# Nanobody mutations against an Alkalibacterium ribonucleotide reductase

The target is the ribonucleoside-diphosphate reductase alpha chain/ribonucleoside-triphosphate reductase from Alkalibacterium.

Target sequence: MTGVGFKATKKTLRNLTDIRTNTTLLHSEYKPVPVEKRLENTKVVKMENGYAKIYVGDSKEGWVESLAEYLNLLTKVENEDIHTIKISYNSVRPEGERLKTFGGTASGPAPLQEMFAGIDNVLKNKVDPYLDPIETDDKGYGSVRPVHILDIGNLIGANVVVGGKRIF

Starting nanobody: QVQLQESGGGLVQPGGSLRLSCAASGSIRIIIIAGWYRQTPGNQRELVATIILGVLTYYADSLKGRFTISRENAENTVYLQMNSLKPEDTAIYYCKYFVLLPSRSLEEYWGQGTQVTVSS

All structures and binding effects here are model predictions, and experiments might show something different.

## CDR3 and the hydrophobic contacts

The first design makes L100→A in CDR3, and it is predicted to bind worse than the starting nanobody, which remains the template. The binder's L100 rests against target K60 and E61, whereas the alanine variant has no reliable bound position. Lysine and glutamate have nonpolar stems below their charged tips, and leucine probably covers these in a way that a single methyl group cannot.

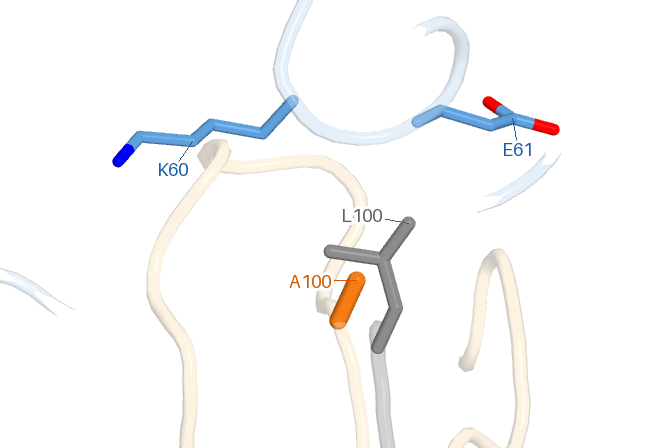
L100→A beside target K60 and E61, with the old side chain in gray, the new one in orange and target residues in blue. These views use one predicted model apiece and draw its polar contacts as dashes; the text counts only contacts that most of the models share.

With I30→T/Y58→M/F98→V, the predicted effect is negative, so the template stands. Each mutation alters a contact in a different binder loop: I30 with target V64, Y58 with target P146 and I149, and F98 with target I167. The variant cannot be placed with confidence. Losing two aromatic rings and making an aliphatic site polar plausibly removes too much hydrophobic surface, though the three effects cannot be separated.

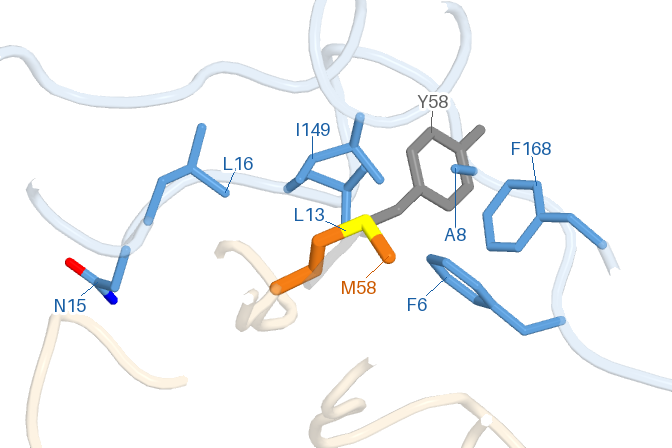
Y58→M with target F6, A8, L13, N15, L16, I149 and F168.

## CDR2 position 55 and CDR3 position 104

V55→T/T57→I is computed to be favorable and becomes the template. At binder position 55, threonine keeps valine's contact with target L71 but loses target T75. At 57, isoleucine gives up the side-chain hydrogen bond to target T17 while the backbone bond survives. Over in CDR3, R104 gains packing against target E61, and L106 against target V160. The hydroxyl at 57 appears dispensable, but either mutation could account for the gain.

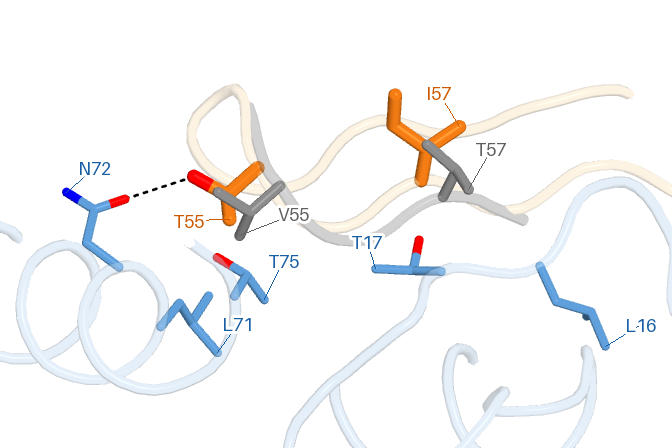
V55→T/T57→I near target L16, T17, L71, N72 and T75.

For T55→A/F98→A/R104→F, predicted affinity is lower, and the mutations are dropped. In the template, T55 meets target L71, F98 meets target V161, and R104 forms salt bridges with target E40 and E61. The alanines trim two packing side chains, and phenylalanine cannot pair with a carboxylate. Any of these losses might explain why no dependable complex emerges.

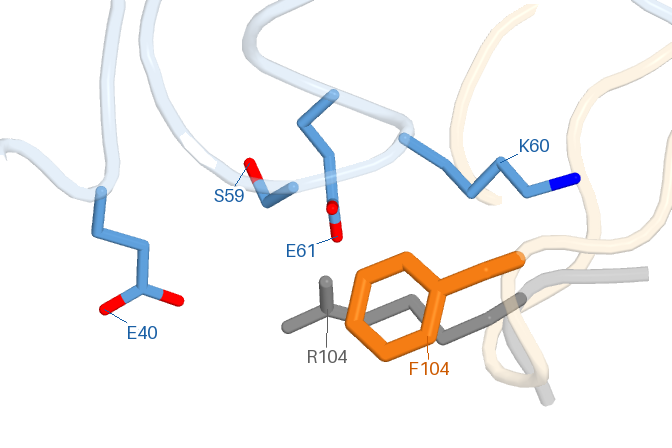
R104→F, laid onto the earlier design's pose, with target E40, S59, K60 and E61.

The design T55→V/R104→G/S105→E is predicted to bind better, and all three mutations carry forward. The restored valine again touches both L71 and T75 on the target. Binder G104 loses the arginine's salt bridges and only grazes target K60, while position 105 has no lasting contact as either serine or glutamate. Those salt bridges are therefore not essential in the model. The benefit could come from valine's packing, a more flexible CDR3 or the binder's more negative charge.

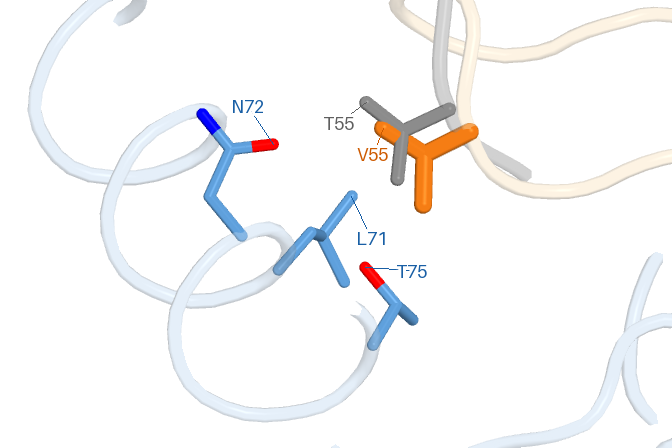
T55→V against target L71, N72 and T75.

## The packing face of CDR2

I52→P/L100→T has a strongly negative predicted effect and is discarded. The template's I52 only brushes target I149, I152, G153 and I156, while its L100 lies against target K60 and E61. The variant's placement is uncertain. Proline removes a backbone hydrogen-bond donor and could distort CDR2 even from a lightly contacting position. Threonine also shortens the side chain at 100, where alanine is already unfavorable.

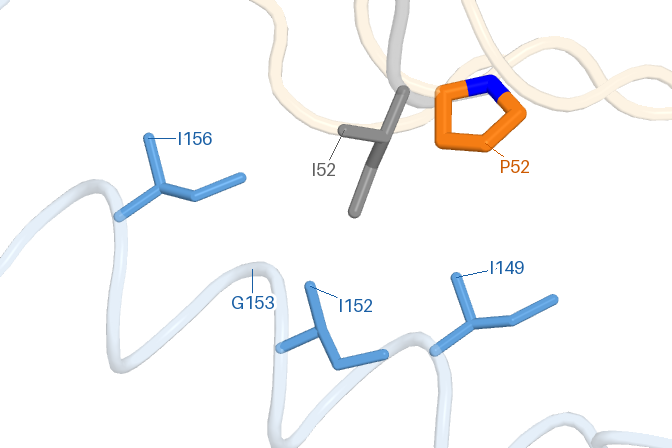
I52→P beside target I149, I152, G153 and I156.

Combining L56→N/Y58→W/L106→I gives much lower predicted affinity, leaving the template unchanged. Binder L56 sits among target T17, L71, I149 and I152, a mostly nonpolar setting that should suit an amide poorly. Tryptophan adds bulk where Y58 meets target P146 and I149, and isoleucine moves the branch point where L106 meets target V160 and V161. The asparagine is a reasonable suspect, but there is no trustworthy bound structure to check this against.

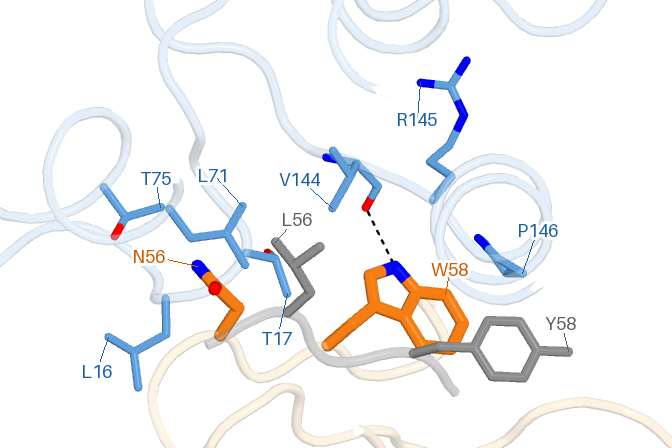
L56→N/Y58→W with target L16, T17, L71, T75, V144, R145 and P146.

On its own, V55→L has a positive predicted effect, and this design is the new template. Leucine keeps the contact with target L71 and drops target T75. Nearby, binder I57 trades its backbone hydrogen bond to target T17 for packing on target L16, while binder L56 and Y59 lose target T17 and N15, respectively. The longer side chain may fit this arrangement of the loop better, but the contacts, mostly losses, do not explain the improvement.

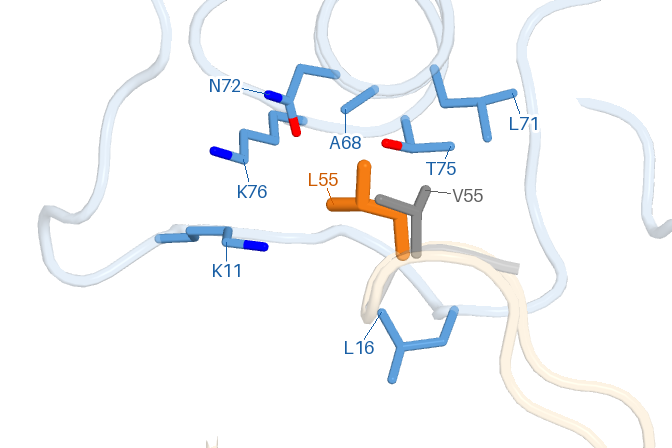
V55→L among target K11, L16, A68, L71, N72, T75 and K76.

## CDR2 positions 53 and 58

L53→A/Y58→A is predicted to bind far worse and is not kept. Binder L53 covers target L67 and A68, but alanine reaches only the latter. At 58, alanine loses target P146, keeps I149 and meets V144 and R145 as the nanobody shifts. Binder T50 and I52 gain packing around target I149, while binder L47 loses target F168 and F98 loses target K165. The new contacts apparently fail to compensate.

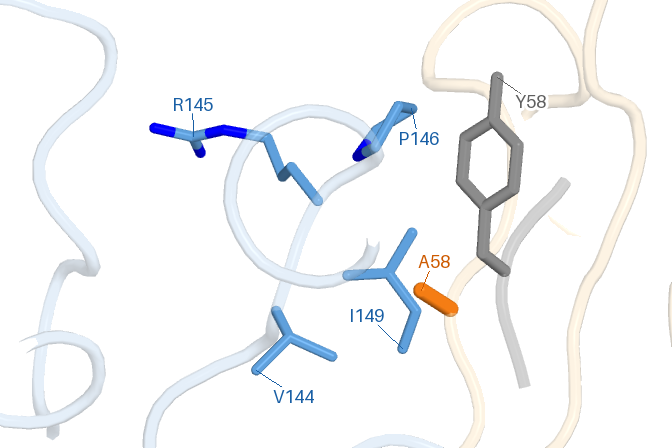
Y58→A with target V144, R145, P146 and I149.

Taken alone, L53→A is computed to be highly unfavorable, so leucine stays in the template. Without its packing against target L67 and A68, the nanobody finds no convincing placement. In this background, shortening position 53 is enough for a large predicted loss, which leaves the cost of Y58→A in the previous design unknown.

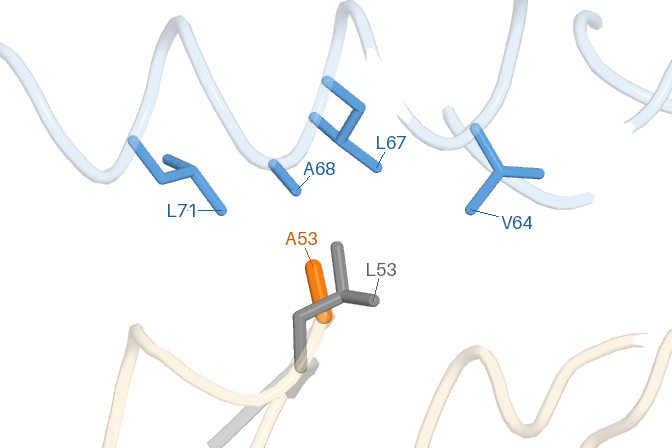
L53→A facing target V64, L67, A68 and L71.

For I52→V/I57→F/Y58→F, predicted affinity is far lower, and the template is retained. Binder position 52 remains a glancing contact. F57 exchanges packing on target L16 for a backbone hydrogen bond to target T17, and F58 keeps target P146 and I149 while adding R145. CDR3 even gains a hydrogen bond to target K60 and a salt bridge to target K165, although binder L47 loses target F168. These contacts offer no clear reason for so large a drop.

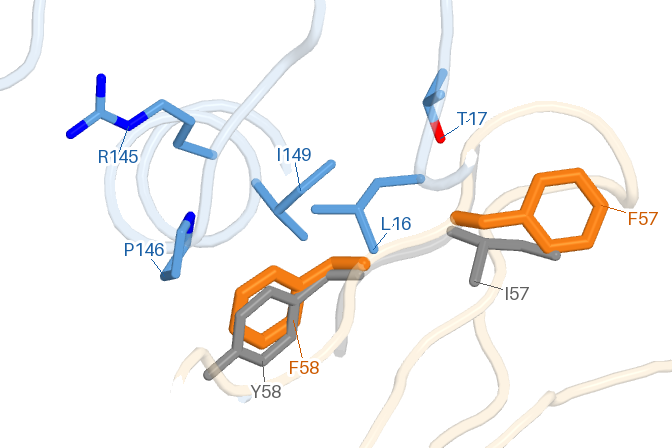
I57→F/Y58→F near target L16, T17, R145, P146 and I149.

The predicted effect of Y58→V/K96→A is strongly negative, and neither mutation is kept. Valine still touches target P146 and I149, adding V144 and R145, but alanine removes the hydrogen bond from binder K96 to the backbone of target I167. The nanobody moves, with its L47 and T50 leaving target F168 and its F98 leaving target V161. Despite some new packing elsewhere, this suggests a poorer hold on the target's C-terminal stretch, for which either mutation could be responsible.

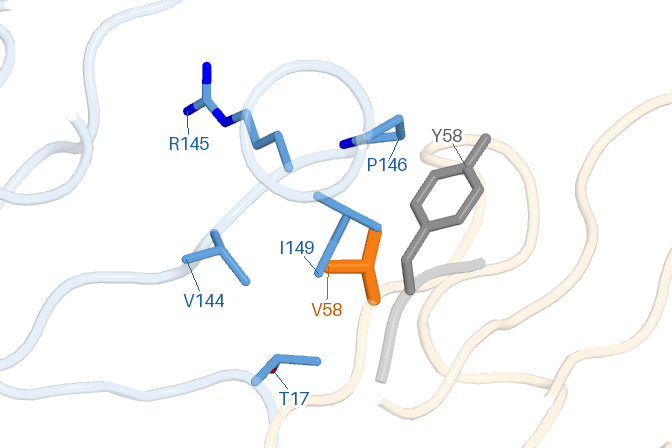
Y58→V with target T17, V144, R145, P146 and I149.

## The target helix around A68 and the surrounding loops

L53→A/L55→V/L106→A is predicted to bind better and takes over as the template. The nanobody shifts so that A53 reaches both target L67 and A68, as leucine does, and V55 spans target A68, L71 and N72. Binder A106 gives up the leucine's contacts with target K60, V160 and V161. Elsewhere, binder I30 gains target E61, Y58 gains target R145, and F98 moves from target V161 to G157, while L100 loses target E61 and L47 loses target F168.

The same L53→A that is so costly alone is thus accommodated here. Smaller side chains at 55, 106 or both may let the binder settle where a methyl group at 53 is enough.

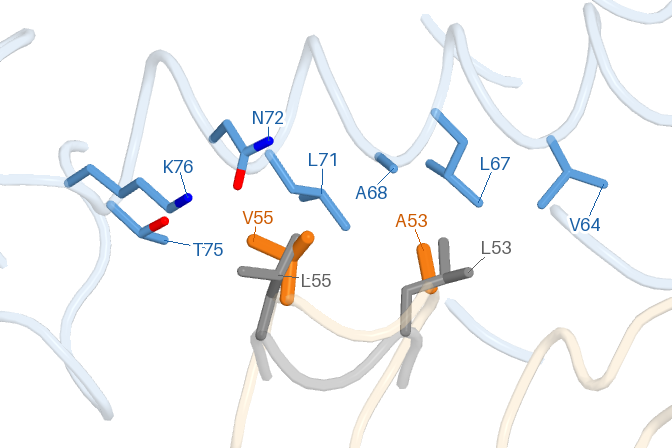
L53→A/L55→V along target V64, L67, A68, L71, N72, T75 and K76.

Reversing a charge with E105→R makes predicted affinity much lower, so glutamate stays. Neither side chain holds a steady contact with the target, and direct contacts cannot explain the result. Arginine might be repelled by the nearby target K165 or alter the shape of CDR3. Repulsion would fit the earlier favorable design containing S105→E, but remains an inference.

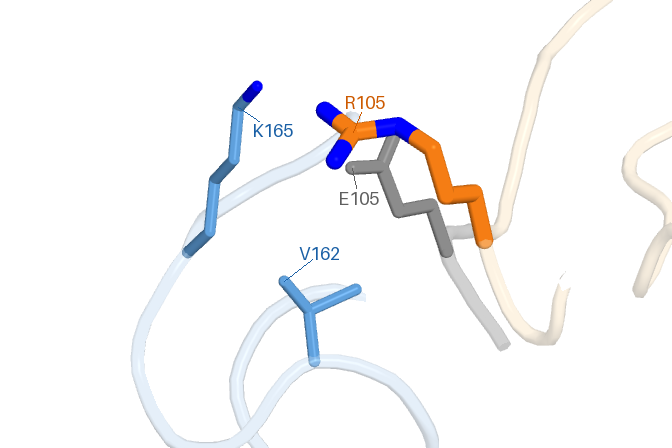
E105→R with target V162 and K165.

I32→F/L100→N is computed to be very unfavorable and is set aside. In CDR1, phenylalanine keeps the contact with target V64 and adds target I156 and V160, while the binder's N100 barely reaches target K60, where leucine packs. The nanobody also changes position. The ring may push it out of place, or the loss of leucine may dominate, as every replacement at 100 accompanies a predicted loss.

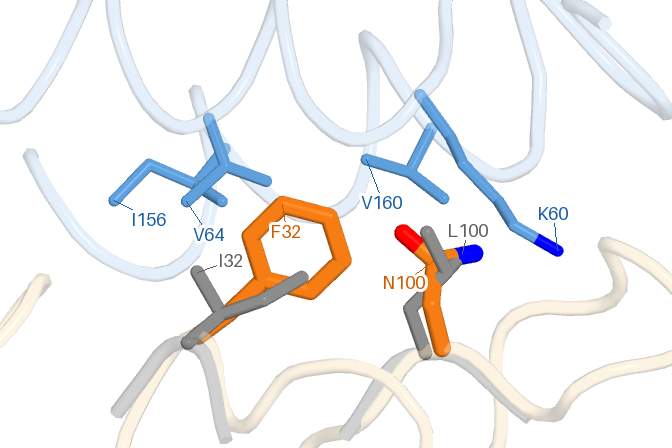
I32→F/L100→N with target K60, V64, I156 and V160.

## The interface as a whole

The best design is the template produced by L53→A/L55→V/L106→A, and it is predicted to bind far better than the starting nanobody, with a confidently modelled interface. Its net mutations are L53→A/T57→I/R104→G/S105→E/L106→A, with position 55 back at valine.

Final sequence: QVQLQESGGGLVQPGGSLRLSCAASGSIRIIIIAGWYRQTPGNQRELVATIIAGVLIYYADSLKGRFTISRENAENTVYLQMNSLKPEDTAIYYCKYFVLLPSGEAEEYWGQGTQVTVSS

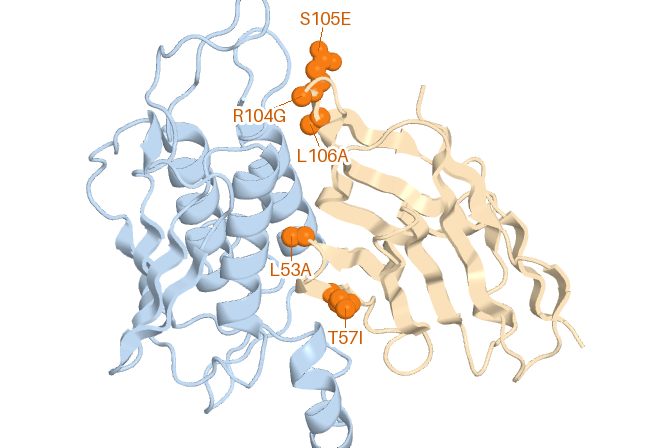
The final complex, with the target in pale blue, the binder in pale orange and side chains that differ from the start as orange spheres.

The predictions favor a largely hydrophobic binder surface along the target's helical residues from K60 to N72. CDR1 supplies I30 and I32 against target V64, plus a salt bridge from R29 to target E61. CDR2 places A53 on target L67 and A68, and the aliphatic V55 and L56 on target L71. Sizes at 53, 55 and 106 are best chosen together, since alanine at 53 is favorable only alongside the other two reductions.

On the neighboring patch, binder I52 meets target I149, Y58 covers target R145, P146 and I149, and F98 lies on target G157. Keeping that isoleucine and both aromatic residues is the cautious choice, although their replacements are only seen in combinations. The evidence is more direct for leucine at 100, against target K60, and for avoiding arginine at 105. The predictions also caution against proline at 52 and polar side chains at 30, 56 or 100, while the salt bridges from 104 and the hydroxyl at 57 can be given up.